Student: The target is an inner spore coat protein from Paenibacillaceae, possibly just one domain of it. What is its binding site like?

Tutor: It is a largely hydrophobic helical surface beside an exposed strand edge. All structures and binding effects here are computed, not measured.

Student: The target sequence is MLPHSYYIWPRQADYPPWPYAAGYPAYGYGNPVPERKYPTVNTSTLSQSILAFRKLMADGSQVLARLADKSFAHQVMSAAQAGNKLEVDRLMKSIGVSSIITTRYTPSSIILEIDPDIEGTPCCNLTMALKWGQ

The starting minibinder, our first reference, is SDSAEEILKELIEFMKKYPGSGNYIKVSFAGLEFFFKASPPSIDDMQKVLKILIKFVDALEEEIKKS

What happens with tyrosine in place of the binder's Glu5 and aspartate in place of Leu60?

Tutor: That candidate comes out behind in the prediction, with no reliable pose. Glu5 had no steady target contact, while Leu60 grazed the target's Ile50. A charge may be unwelcome there, but either substitution could be responsible.

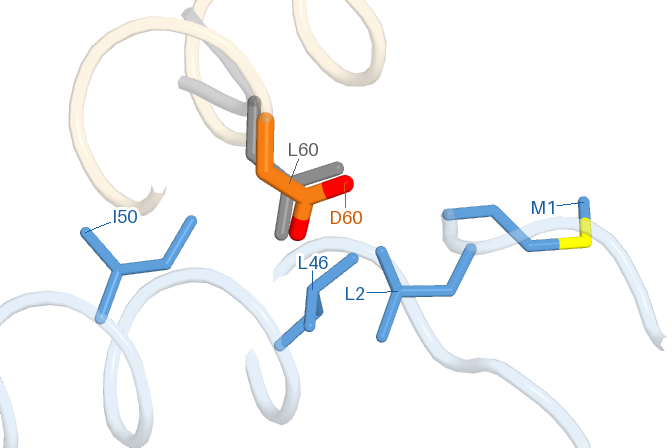
Aspartate in place of Leu60, overlaid on the earlier pose near Leu46 and Ile50, with the old side chain gray, the new orange and target residues blue. In every panel, a dashed line is a polar contact in that particular model; only those that persist from model to model count as bonds in the text.

Student: And isoleucine in place of the binder's Tyr24?

Tutor: Predicted binding is about level, so the reference stays. This strand position loses side-chain contact with the target's Ala129 but keeps their backbone hydrogen bond.

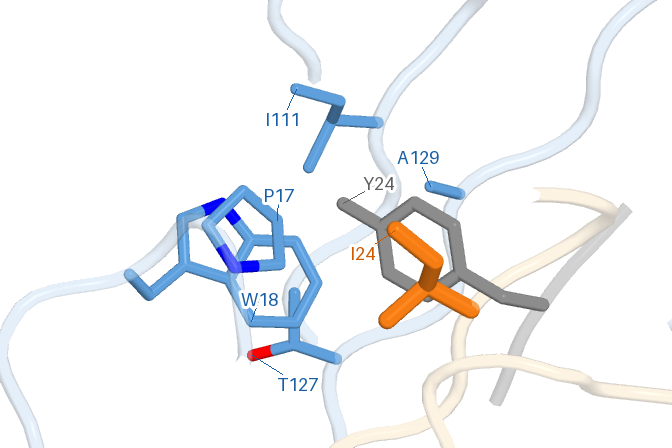
Isoleucine in place of Tyr24, near the target's Thr127 and Ala129.

Student: Methionine in place of that same Tyr24?

Tutor: Again, the model sees little difference. Methionine keeps both interactions with the target's Ala129, suggesting that the ring is dispensable.

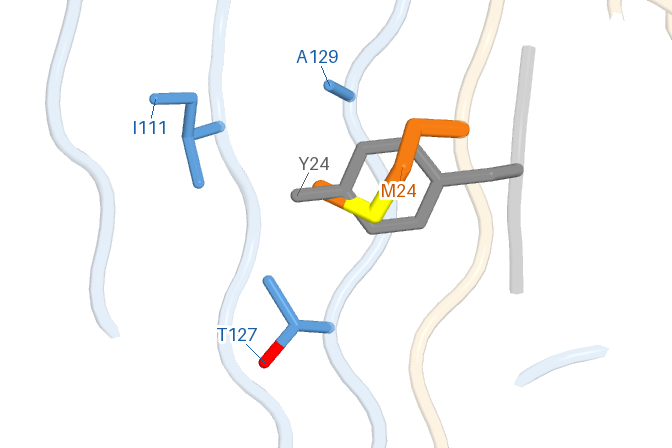
Methionine in place of Tyr24, near the target's Ile111, Thr127 and Ala129.

Student: What about valine in place of Ile43, in the binder's second helix?

Tutor: It is a poorer predicted binder, and its placement is uncertain. Isoleucine rests against the target's Leu64, Leu67 and Ala68; the shorter valine may underfill that patch.

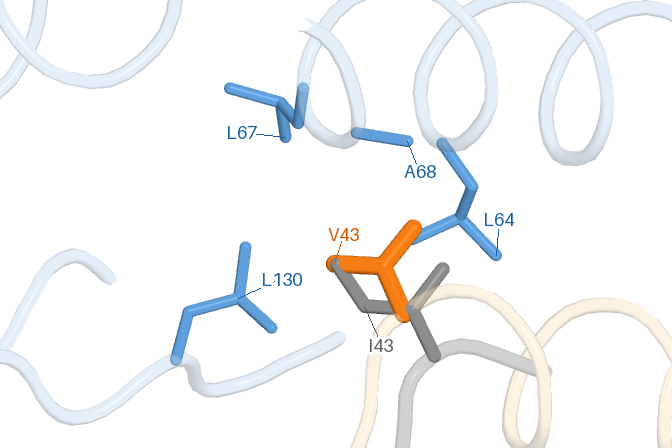
Valine in place of Ile43, near the target's Leu64, Leu67 and Ala68.

Student: Phenylalanine in place of the binder's Met46, with isoleucine in place of Val57?

Tutor: Expected affinity hardly changes. Phenylalanine keeps the target's Leu64 and Leu130 but loses Met128, while isoleucine retains Ile50, Phe53 and Arg54. Contacts gained elsewhere bring no net benefit.

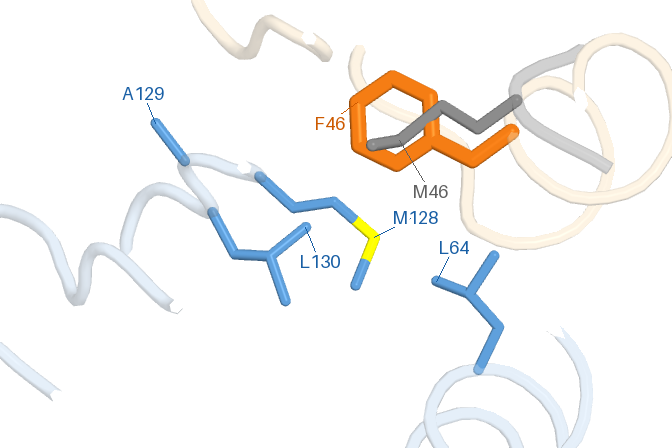
Phenylalanine in place of Met46, near the target's Leu64, Met128 and Leu130.

Student: Glutamate in place of the binder's Met15, and methionine in place of Asn23?

Tutor: This pair is expected to enhance affinity and becomes the reference. Position 15, in the first helix, has no steady target contact either way. Position 23 gives up a hydrogen bond to the target's Lys131 backbone but stays against Leu130, a suitable neighbor for nonpolar methionine. Neither substitution can be credited alone.

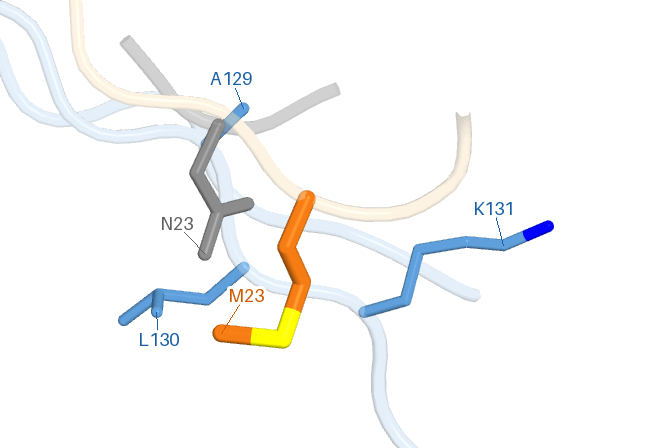
Methionine in place of Asn23, near the target's Leu130 and Lys131.

Student: Glutamine in place of Pro40, in a binder loop?

Tutor: By the model, it is less likely to bind. Neither residue steadily touches the target, but the binder's Gln47 loses its packing against the target's Ser61. Perhaps proline's rigidity helps position the following helix.

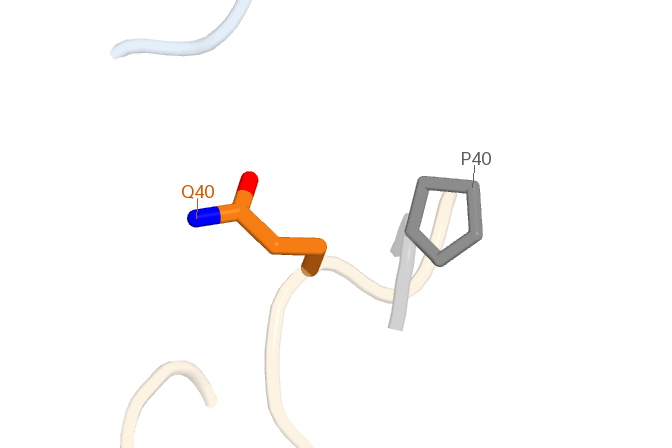
Glutamine in place of Pro40, with no target residue close enough to draw.

Student: Tyrosine in place of the binder's Met23?

Tutor: That is expected to reduce affinity. Methionine touched the target's Leu130, and tyrosine adds Ala129 and Lys131 as the pose shifts, so the contacts do not explain the decline.

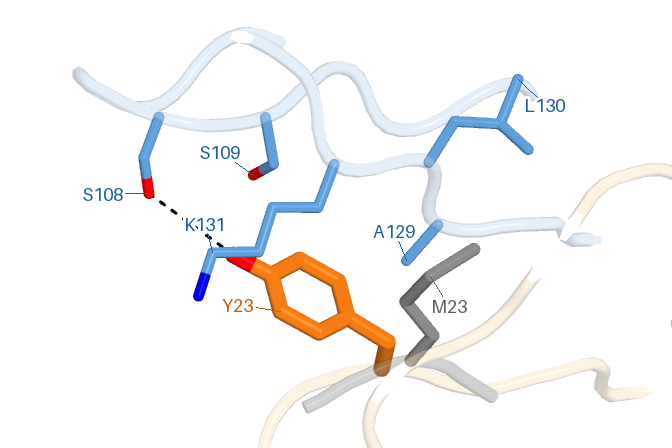
Tyrosine in place of Met23, with the old binder overlaid, near the target's Ala129, Leu130 and Lys131.

Student: Glutamine in place of the binder's Ile64?

Tutor: The prediction is roughly a tie. Glutamine still meets the target's Leu46 and adds hydrogen bonds to Ser47 and the Thr43 backbone. These may merely repay the cost of shedding water.

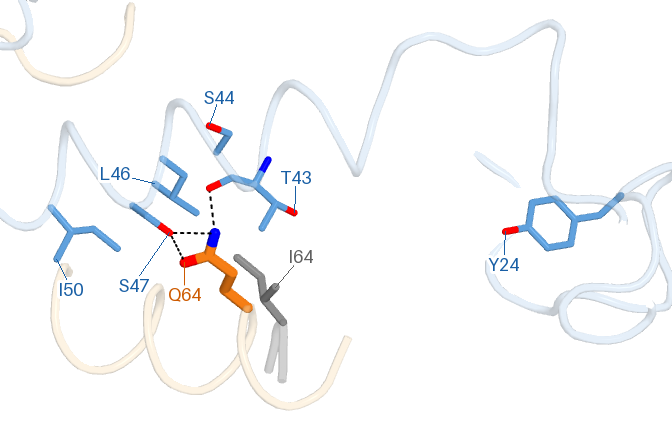
Glutamine in place of Ile64, near the target's Thr43, Leu46 and Ser47.

Student: Glutamate in place of the binder's Ile25, plus methionine in place of Phe29?

Tutor: This candidate falls far behind in the prediction and has no dependable pose. Ile25 brushed the target's Leu126, Thr127 and Met128, while Phe29 lay against Ser49 and Phe53. Burying a charge, losing an aromatic ring, or both could be costly.

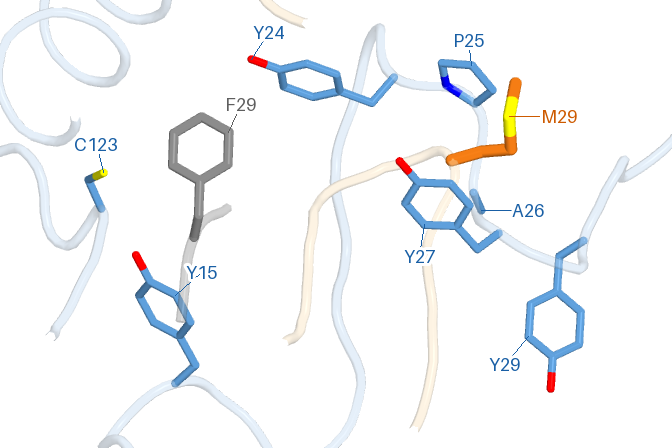
Methionine in place of Phe29, overlaid on the earlier pose near the target's Tyr24, Tyr27 and Cys123.

Student: Alanine in place of the binder's Val27, and arginine in place of Leu32?

Tutor: Together they give a better predicted binder, our new reference. Alanine keeps valine's contact with the target's Phe53. Arginine, on the second strand, reaches the target's Trp9, where leucine had no steady partner. Aromatic rings suit arginine's flat, charged tip, though its contribution is not isolated.

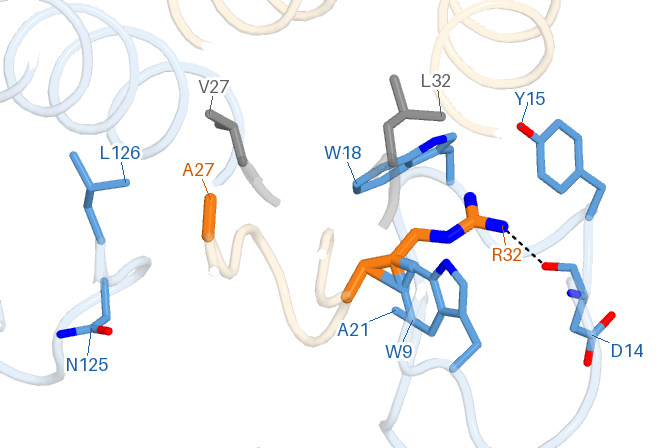
Alanine in place of Val27 and arginine in place of Leu32, near the target's Trp9, Asn125 and Leu126.

Student: Suppose we restore methionine in place of the binder's Glu15 and leucine in place of Arg32?

Tutor: The model makes that much less likely to bind. Position 15 still lacks a steady partner, while contacts with the target's Trp9, Thr127 and Lys131 disappear. At least one of Glu15 and Arg32 apparently matters, so both stay.

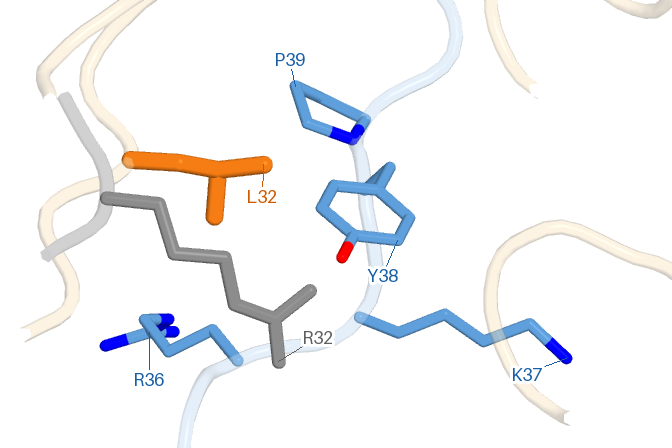
Leucine in place of Arg32, with the old binder overlaid, near the target's Arg36, Lys37 and Tyr38.

Student: Asparagine in place of the binder's Ser28?

Tutor: It comes out far ahead in the prediction and becomes the reference. Serine paired with the target's Asn125; asparagine's backbone bonds instead to Cys123 and Ser49. The strand slides by two residues, so the binder's Gly22 replaces Tyr24 opposite the target's Ala129, and the binder's Met23 moves onto the target's Leu126 and Met128. This realignment plausibly explains the gain.

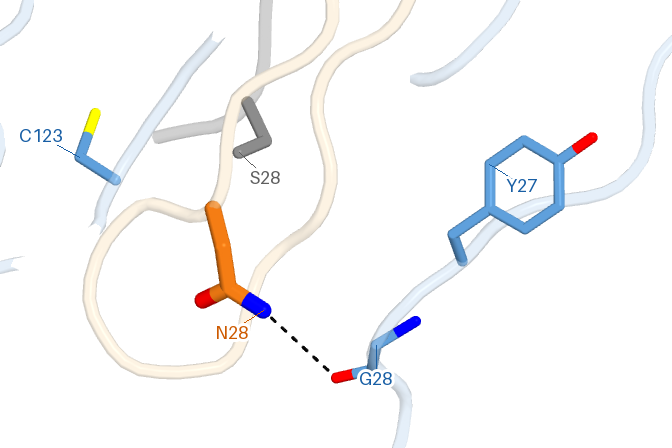
Asparagine in place of Ser28, with the old binder overlaid, near the target's Tyr27, Gly28 and Cys123.

Student: Leucine in place of the binder's Ile12, with tyrosine in place of Ile25?

Tutor: Expect sharply reduced affinity. Position 12 has no steady target contact either way. Tyrosine keeps the target's Phe53, Met57 and Leu126 and adds Leu56 and Cys124, but the binder's Phe34, Leu50 and Val57 lose contacts. The ring may wedge the surfaces apart, although Leu12 could also contribute.

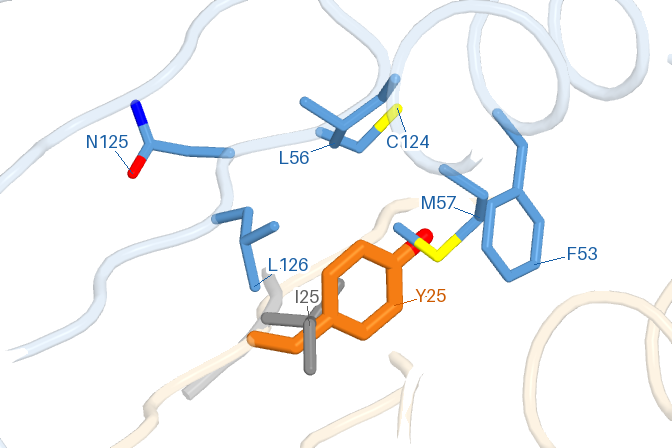
Tyrosine in place of Ile25, near the target's Phe53, Met57 and Leu126.

Student: Glutamine in place of the binder's Leu50?

Tutor: Predicted binding weakens. Glutamine stays against the target's Met57, Gly60 and Ser61 and bonds to the Ser61 backbone, but loses Leu64 and Leu126. One hydrogen bond seems poor compensation in this hydrophobic pocket.

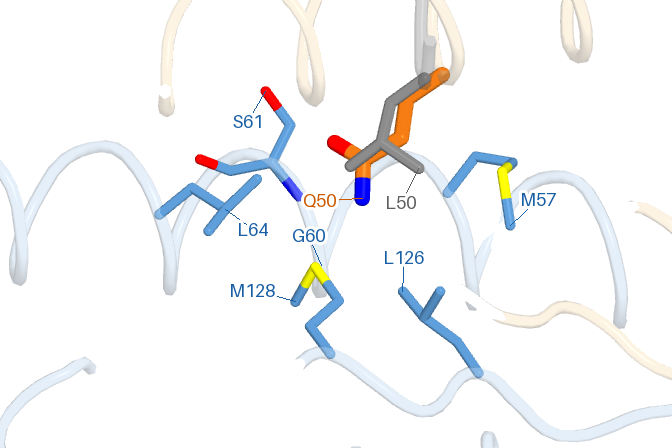
Glutamine in place of Leu50, near the target's Met57, Ser61, Leu64 and Leu126.

Student: Leucine in place of the binder's Tyr24?

Tutor: Predicted affinity is essentially unchanged. The backbone bond, now to the target's Thr127, survives while the side-chain contact goes. Once more, the backbone appears to do the work.

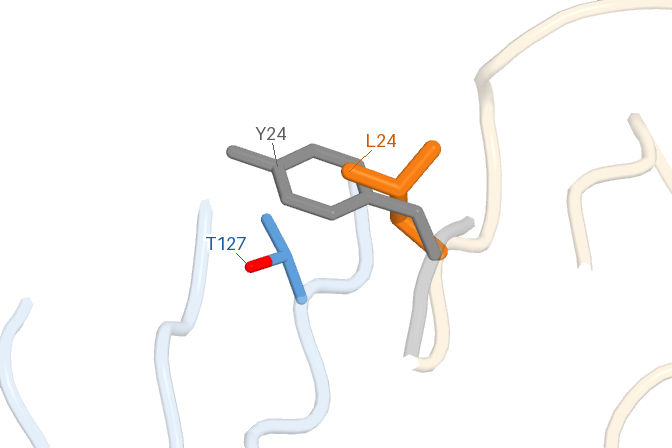
Leucine in place of Tyr24, near the target's Thr127.

Student: Valine in place of the binder's Phe35, and glutamine in place of Glu61?

Tutor: The model puts this about even with the reference. Valine loses touch with the target's Tyr24; glutamine keeps its Ile50 but drops the salt bridge to Arg54. Neither lost interaction looks essential.

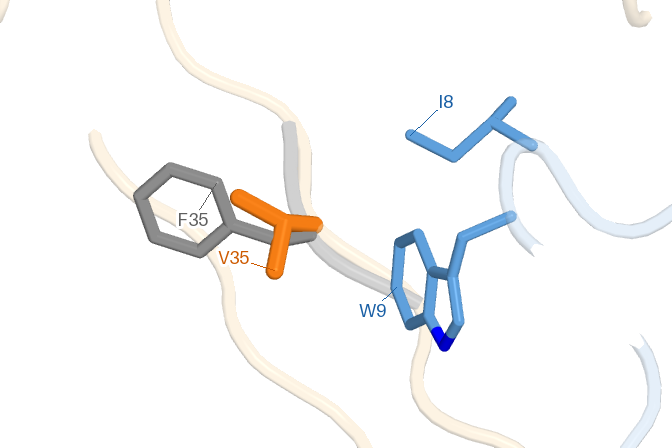
Valine in place of Phe35, with the old binder overlaid, near the target's Ile8 and Trp9.

Student: Which design is best overall?

Tutor: The one carrying Glu15, Met23, Ala27, Asn28 and Arg32, a far better predicted binder than the start, with a confidently modelled interface. Its sequence is SDSAEEILKELIEFEKKYPGSGMYIKANFAGREFFFKASPPSIDDMQKVLKILIKFVDALEEEIKKS

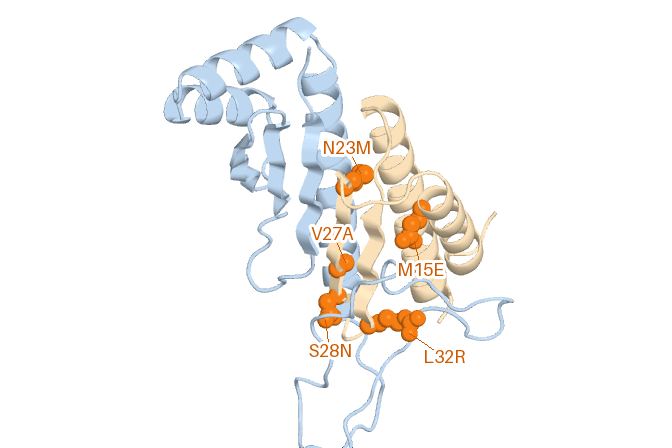
The final complex, with target pale blue, binder pale orange and side chains that differ from the start as orange spheres.

Student: So what does this target want?

Tutor: The predictions favor a binder strand paired along the target's Cys123 to Ala129, in the alignment seen with binder Asn28. Its nonpolar Met23, Ile25, Ala27 and Phe29 cover the target's Phe53, Leu126 and their neighbors, while position 24 tolerates several hydrophobic side chains. On the binder's helix, Ile43 and Leu50 supply hydrophobic bulk around the target's Leu64. Keep binder Pro40, and Glu15 together with Arg32, which meets the target's Trp9.

Avoid shortening binder position 43, making 50 polar or putting tyrosine at 23. Be wary of charge at 25 or 60 and a large ring at 25, though those appear only in paired substitutions. Extra contacts alone do not ensure better predicted binding.